Mutating a nanobody against a Bradyrhizobium carboxypeptidase regulatory-like domain

The target was a carboxypeptidase regulatory-like domain-containing protein from Bradyrhizobium, possibly just one domain of it.

Target sequence: MVAGRLGLTASVPRNRCFIHVTLRDGQPLAGARIAVEQASGPVPELMYQTDADGHAQIGLPTGEVRLRIFTASGESRSVDINVGAEPDKTYDVTIDPP

The site spanned several strands and adjoining loops. It mixed nonpolar target residues (Ala35, Met47, Phe70) with acidic ones (Glu37, Glu45), arginines (Arg33, Arg66, Arg68, Arg77) and small residues such as Gly74 and Ser76.

Starting nanobody: EVQLVESGGGLVQPGGSLRLSCAASGFTFSRYFMSWVRQAPGKGLEWIGVILKRGYAFYNPSLKSLVTISRDNSKNTLYLQMNSLRAEDTATYYCARESTDTSFSRNDAFDIWGQGTTVTVSS

This is the structural model for those sequences.
Amino acid sequence: MVAGRLGLTASVPRNRCFIHVTLRDGQPLAGARIAVEQASGPVPELMYQTDADGHAQIGLPTGEVRLRIFTASGESRSVDINVGAEPDKTYDVTIDPP
Amino acid sequence: EVQLVESGGGLVQPGGSLRLSCAASGFTFSRYFMSWVRQAPGKGLEWIGVILKRGYAFYNPSLKSLVTISRDNSKNTLYLQMNSLRAEDTATYYCARESTDTSFSRNDAFDIWGQGTTVTVSS
Repeated sequence: MVAGRLGLTASVPRNRCFIHVTLRDGQPLAGARIAVEQASGPVPELMYQTDADGHAQIGLPTGEVRLRIFTASGESRSVDINVGAEPDKTYDVTIDPP
Repeated sequence: EVQLVESGGGLVQPGGSLRLSCAASGFTFSRYFMSWVRQAPGKGLEWIGVILKRGYAFYNPSLKSLVTISRDNSKNTLYLQMNSLRAEDTATYYCARESTDTSFSRNDAFDIWGQGTTVTVSS
């Protein structure tokens, strides 16, 4: 019975990741909202926001992660990234404008 | 079969409140982001907000003070609470499931829609 184990749960390590959101023309997308839609391990349910340079800092487990990126009008795009073991890596994400 | 069915629409007086429900079936409701969208007569679609899997909600800024989205995953139900209703809030209100497909066209942000429920705000 899994419930008979100690109250300790091994957690998947989360790396500090920088998500850099740009439009297809290379312009940063400031003020976008990002949610983690799916990940290989647990993540808090939060809405992150990109800064003026299009960056957001998100702690993510290694492996496949699906991000959902929202505009103020509620349009959204899902993108997949593969988070490596290296901390502080920037993951570039390009969004087609509507 | 995958379904979303809205209910709770009707006639309400200006200044009134109304709670809409959206019953989900045929899929694992708790695994999806869900949205409310409305369409006033003769107008385009207006997104109201999205709710994440465990209840964090994010709203259209123009509507944020008027609406509250919630979900009860044990009942497979999405809710929209609307307050201080005005004539301009007259619309058909839809619940929609956020698509999980990462390769979609502009019109595929939502892969399943309900039939809508009509709210009329009139004295």

All structures and binding effects described here were predicted by computation, and nothing was measured. Each trial mutated the best design so far, called the parent, and every mutation was in the binder.

1. Tyr56→Thr in CDR2 scored above the parent and was kept. The tyrosine had rested against target Glu45 and Met47, with a hydrogen bond from its backbone to Glu45. Threonine gave up Met47 but retained the Glu45 contacts and added hydrogen bonds to both that residue's side chain and its backbone. In this background, a short hydroxyl-bearing side chain may have suited the glutamate better.

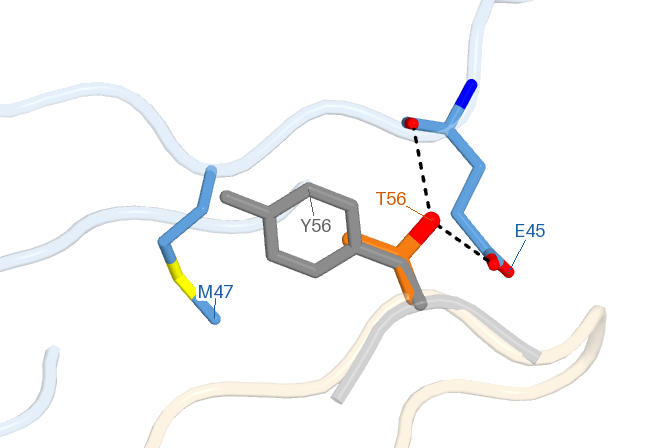
Tyr56→Thr, with the old side chain in gray, the new one in orange, and target Glu45 and Met47 in blue. Here and below, any dashes link polar atoms that lie close in one sampled model; a bond that most other predictions lack is treated as absent in the text.

2. Lys53→Arg in CDR2 and Arg106→Asp in CDR3 together scored far below the parent. Lys53 had hydrogen-bonded to the backbone of target Glu37 and, through its own backbone, to Glu45. The backbone of Arg106 had bonded to target Arg77. The variant could not be placed reliably, so the effects of the bulkier cation and the charge reversal could not be separated.

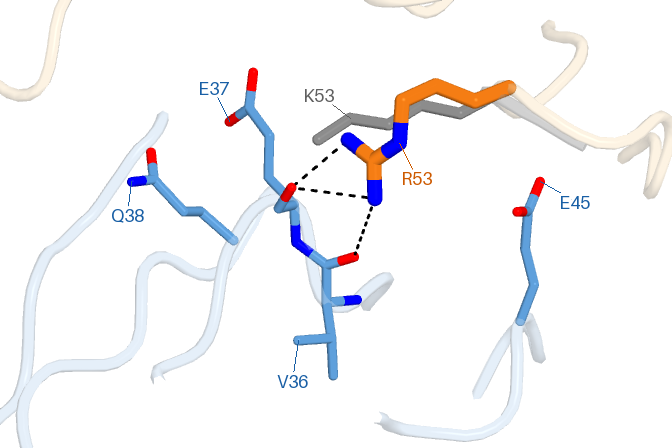
Lys53→Arg beside target Val36, Glu37, Gln38 and Glu45.

3. With Leu52→Phe in CDR2, the design scored below the parent. Both side chains lay against target Ala35, Glu45 and Met47, but the surroundings changed. Binder Gly55 lost its hydrogen bond to Glu45, while binder Trp47 and Phe58 lost contact with target Ser73 and Arg33, respectively. Some packing appeared elsewhere, though binder Arg106 also came close to the like-charged target Arg77. The larger ring probably nudged its neighbours out of place.

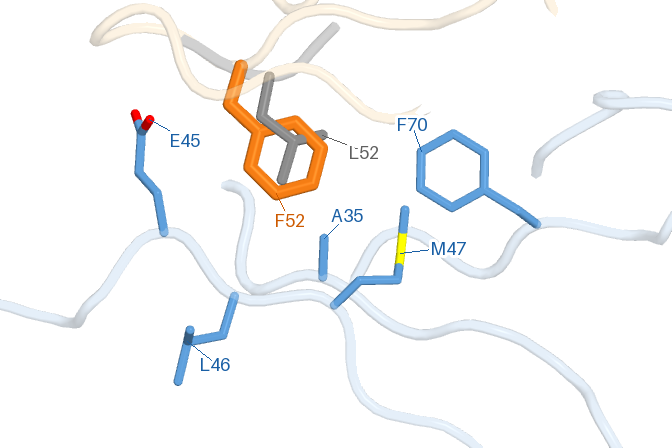
Leu52→Phe among target Ala35, Glu45, Met47 and Phe70.

4. Phe58→Arg in CDR2 scored far below the parent. The phenyl ring had sat against target Arg33, Met47 and Phe70, and no dependable binding pose emerged for the variant. Arginine likely sacrificed nonpolar packing while putting a positive charge beside Arg33.

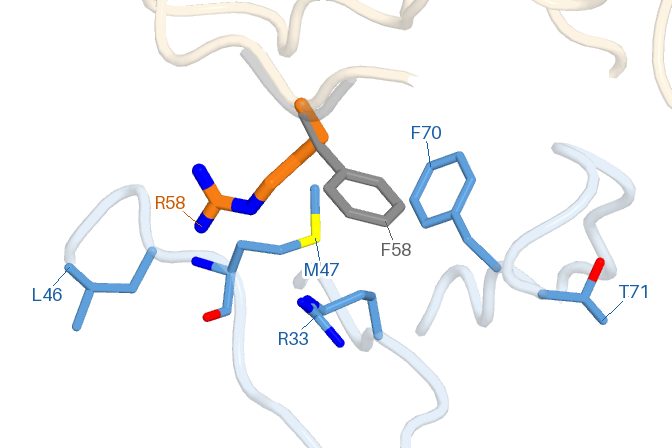
Phe58→Arg laid onto the parent's pose, with target Arg33, Met47 and Phe70.

5. Glu98→Gln in CDR3 scored above the parent and was carried forward. Glutamate had formed a salt bridge with target Arg68 and a hydrogen bond to Ser76, whereas glutamine only grazed those two residues and Phe70. The contacts alone did not explain the gain. One possibility is that burying a carboxylate near Phe70 cost more in lost hydration than the salt bridge repaid.

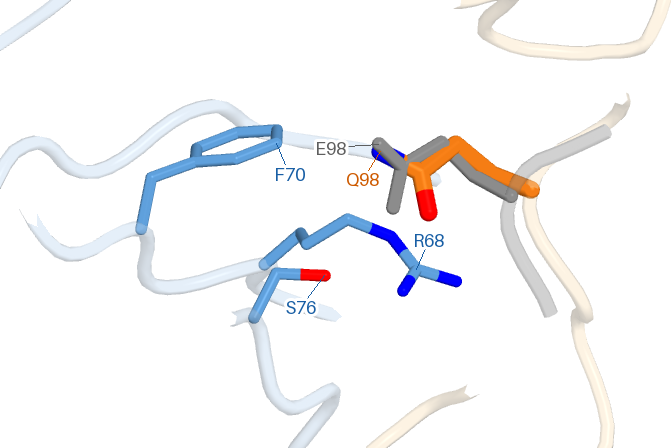
Glu98→Gln with target Arg68, Phe70 and Ser76.

6. The pair Lys53→Tyr and Asn107→Val scored about level with the parent, which stayed in place. Tyrosine reproduced the lysine's hydrogen bonds to target Glu37 and Glu45, suggesting that position 53 did not need a positive charge. In CDR3, Asn107 had made no lasting contact, and valine merely brushed target Arg77. Elsewhere, binder Gln98 gained packing against target Arg68, and binder Thr100 lost a backbone hydrogen bond to target Arg66.

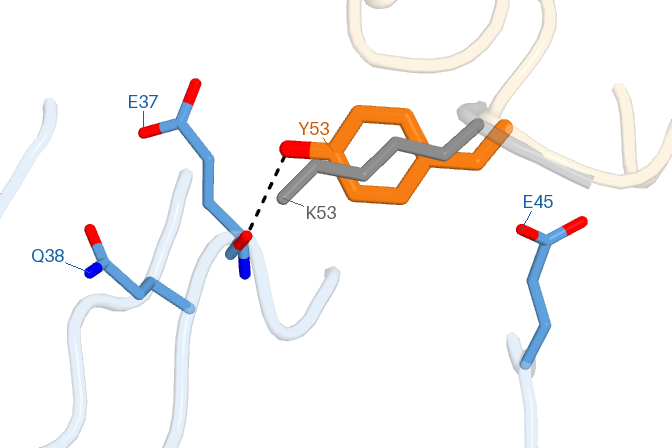
Lys53→Tyr next to target Glu37, Gln38 and Glu45.

7. After Arg54→Asn in CDR2, the design scored far below the parent. Arginine had hydrogen-bonded to the backbone of target Val43 and lain along Glu45, to which its own backbone also bonded. The variant had no trustworthy pose. Asparagine, shorter and neutral, plausibly lacked both the reach and the charge to suit this acidic loop.

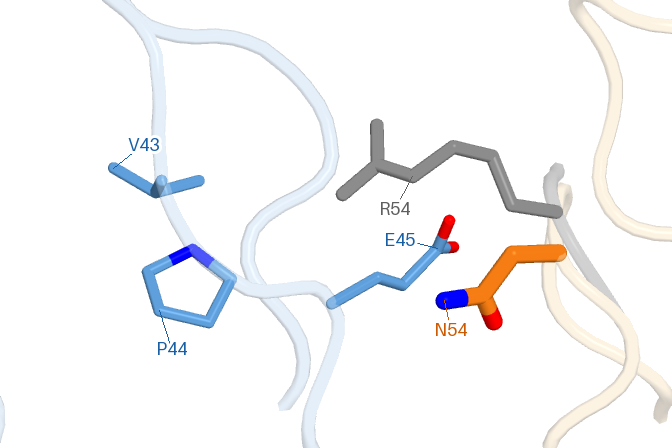
Arg54→Asn at target Val43, Pro44 and Glu45.

8. Asp101→Ser with Arg106→Leu, both in CDR3, scored far above the parent, and both were kept. Asp101 had had no stable partner, while serine sat lightly against target Arg68, Arg77 and Ser78. Arg106 had skimmed target Arg77 and Pro97, whereas leucine settled onto Gly74. Binder Gln98 and Phe104 gained packing against target Arg68 and Ile95, respectively, although binder Thr100 lost its backbone bond to Arg66. Replacing a cation near Arg77 with a nonpolar group may have helped, but neither mutation was tested alone.

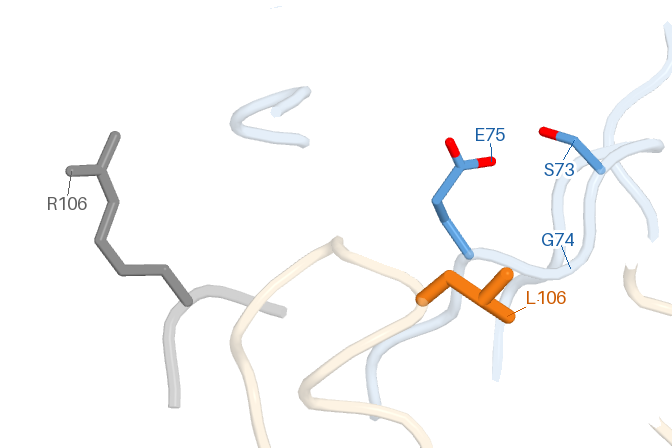
Arg106→Leu near target Ser73, Gly74 and Glu75, with the old binder laid onto the new pose.

9. Phe33→Arg in CDR1, combined with Ser101→Glu, scored far below the parent. Phe33 had covered target Ala35, Glu37, Arg68 and Phe70, while Ser101 had made only glancing contacts. No reliable complex was predicted. Trading a well-packed ring for a charge beside Arg68 seemed the likelier cause, though the glutamate could have contributed.

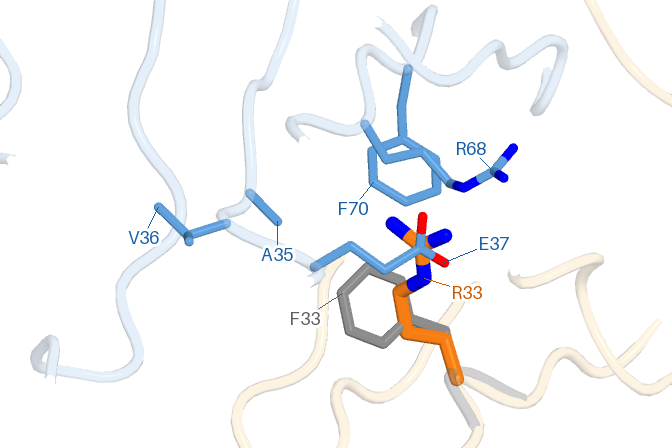
Phe33→Arg laid onto the parent's pose, with target Ala35, Glu37, Arg68 and Phe70.

10. Two CDR3 mutations, Gln98→Tyr and Ala109→Ser, scored above the parent and were adopted together. Tyrosine retained the glutamine's packing against target Arg68, dropped its hydrogen bond to Ser76 and added packing against Phe70. Ala109 had only brushed target Gly74 and Ser76, but serine hydrogen-bonded to both the backbone and side chain of Ser76. Binder Thr100 also gained a bond to target Arg66. The two changes may have been complementary, with the ring covering more surface while the serine took over at Ser76.

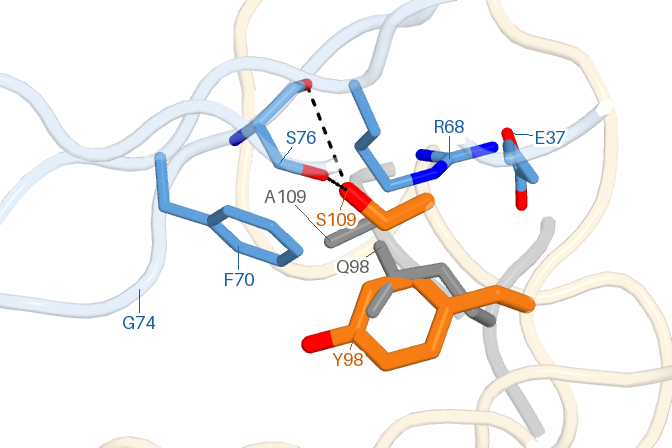
Gln98→Tyr and Ala109→Ser with target Arg68, Phe70, Gly74 and Ser76.

11. Ser99→Trp plus Leu106→Ser, both in CDR3, scored far below the parent. Position 99 kept its backbone hydrogen bond to target Arg68, and the large indole added no contact. Serine at 106 gave up the leucine's packing against target Gly74 and scarcely reached Arg77. Binder Phe104 lost contact with target Thr71 and Glu75, and binder Thr100 lost its bond to Arg66. Either the added bulk or the missing leucine could have unsettled the loop.

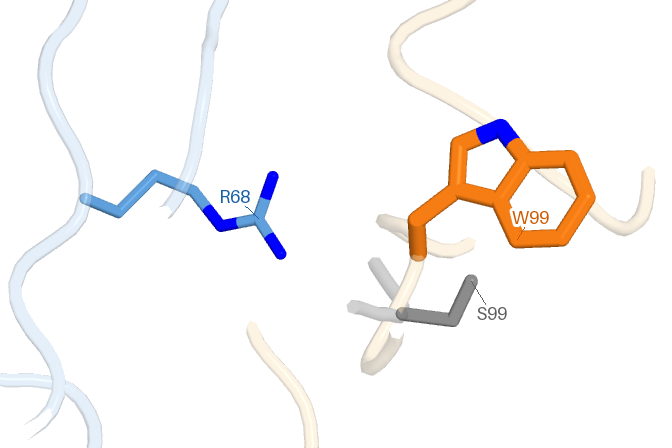
Ser99→Trp beside target Arg68.

12. Thr56→Tyr, together with Ser105→Thr in CDR3, scored about the same as the parent and was not kept. The restored tyrosine traded two hydrogen bonds to target Glu45 for contact with Met47, which binder Leu52 lost. Ser105 had shared a backbone-to-backbone hydrogen bond with target Ser76, while threonine only grazed Glu75 and Ser76. The contacts did not explain the even result. The earlier advantage of Thr56 may have depended on the background, or the second mutation may have offset its loss.

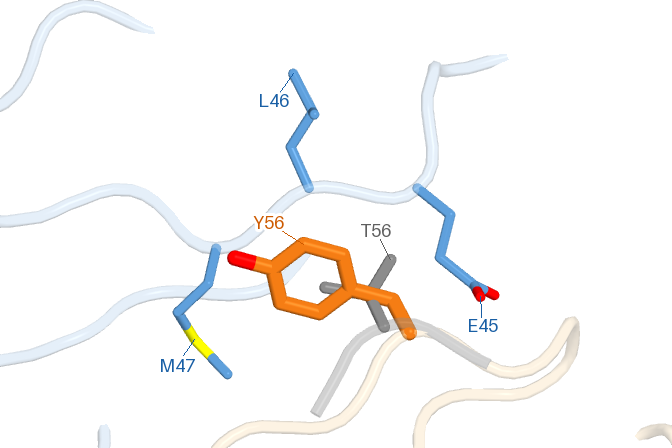
Thr56→Tyr with target Glu45, Leu46 and Met47.

13. On its own, Phe33→Lys scored far below the parent. The ring that had spanned target Ala35, Glu37, Arg68 and Phe70 was gone, and the variant could not be positioned with confidence. As with the arginine in trial 9, a flexible cation apparently could not replace aromatic packing, even with Glu37 nearby.

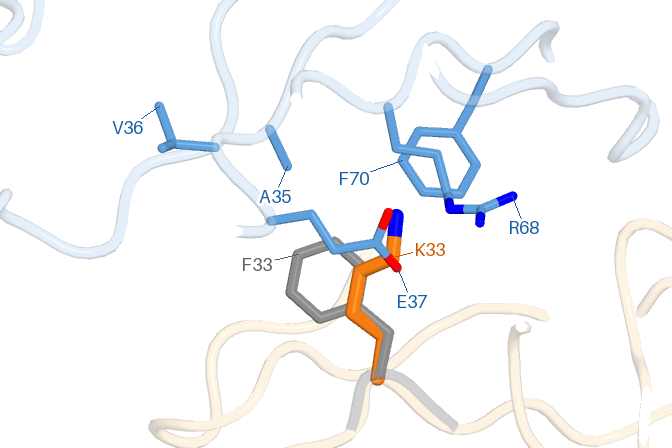
Phe33→Lys laid onto the parent's pose, among target Ala35, Glu37, Arg68 and Phe70.

14. A variant carrying Tyr98→Thr and Leu106→Lys scored below the parent. Threonine still met target Arg68 but no longer packed against Phe70. Lysine left target Gly74 for faint contacts with Arg77 and Pro98. Binder Pro61, Thr100 and Phe104 also lost their respective contacts with target Ala72, Arg66 and Thr71. Reduced packing at either mutated position could account for the drop.

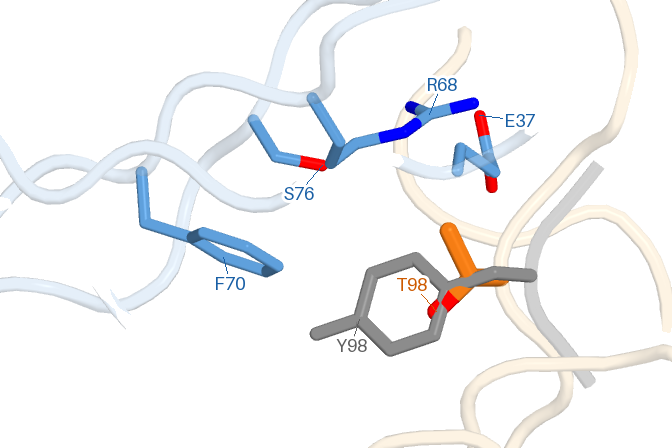
Tyr98→Thr with target Glu37, Arg68, Phe70 and Ser76.

15. Ser103→Lys in CDR3 scored roughly even with the parent, which was retained. Both residues made only marginal contact with target Ser76 and Arg77. The side chain probably faced mostly solvent, where extra length and charge mattered little.

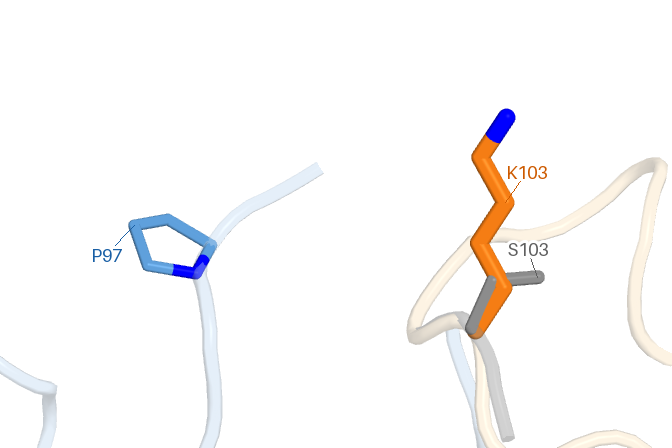
Ser103→Lys shown with target Pro97.

16. Tyr98→Glu scored below the parent. Glutamate recovered the salt bridge to target Arg68 and the hydrogen bond to Ser76, but gave up the ring's packing against Arg68 and Phe70. Binder Ser109 lost its bond to the Ser76 side chain, and binder Thr100 lost its bond to target Arg66. Together with trial 5, this suggested that the salt bridge was worth less here than a suitably sized neutral side chain.

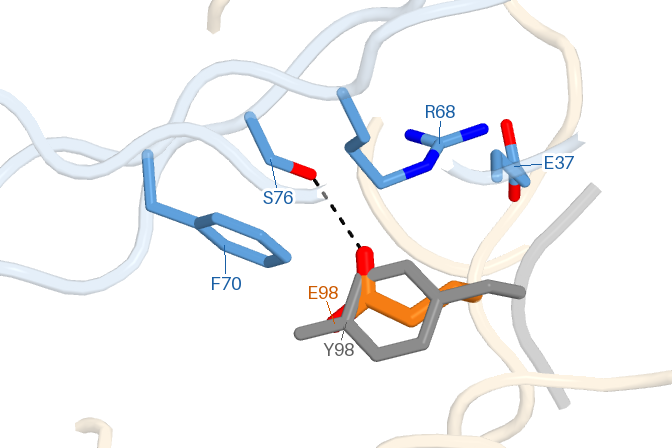
Tyr98→Glu beside target Glu37, Arg68, Phe70 and Ser76.

The best design was the one from trial 10. It scored far above the starting nanobody, had a confidently predicted interface, and carried Tyr56→Thr, Glu98→Tyr, Asp101→Ser, Arg106→Leu and Ala109→Ser.

Final nanobody: EVQLVESGGGLVQPGGSLRLSCAASGFTFSRYFMSWVRQAPGKGLEWIGVILKRGTAFYNPSLKSLVTISRDNSKNTLYLQMNSLRAEDTATYYCARYSTSTSFSLNDSFDIWGQGTTVTVSS

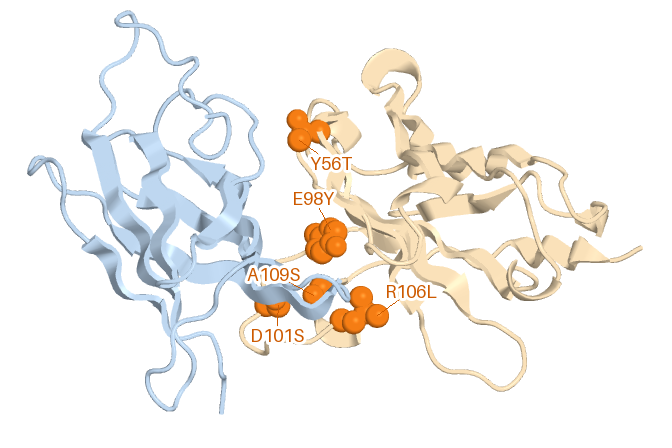
The whole final complex, with the target in pale blue, the binder in pale orange and the side chains that differ from the start as orange spheres.

The predictions favored aromatic packing around target Phe70, supplied by binder Phe33, Phe58 and Tyr98, with leucine rather than a larger ring at position 52. They also favored a CDR2 that held target Glu45 through backbone hydrogen bonds from positions 53 to 56, with the long Arg54 reaching target Val43. Threonine suited position 56, although tyrosine was tolerated in a later pairing.

In CDR3, the favored design used small hydroxyl-bearing residues for hydrogen bonds: Thr100 to target Arg66, the Ser101 backbone to target Ser78, and Ser109 and the Ser105 backbone to target Ser76. Binder Phe104 and Leu106 added nonpolar contact with target Ile95 and Gly74, respectively, though all the evidence for leucine came from paired mutations.

The predictions argued against a cation at binder position 33 or 58, phenylalanine at 52, asparagine at 54 and, less certainly, a polar or charged residue at 106. They also disfavored glutamate at 98, despite its salt bridge to target Arg68.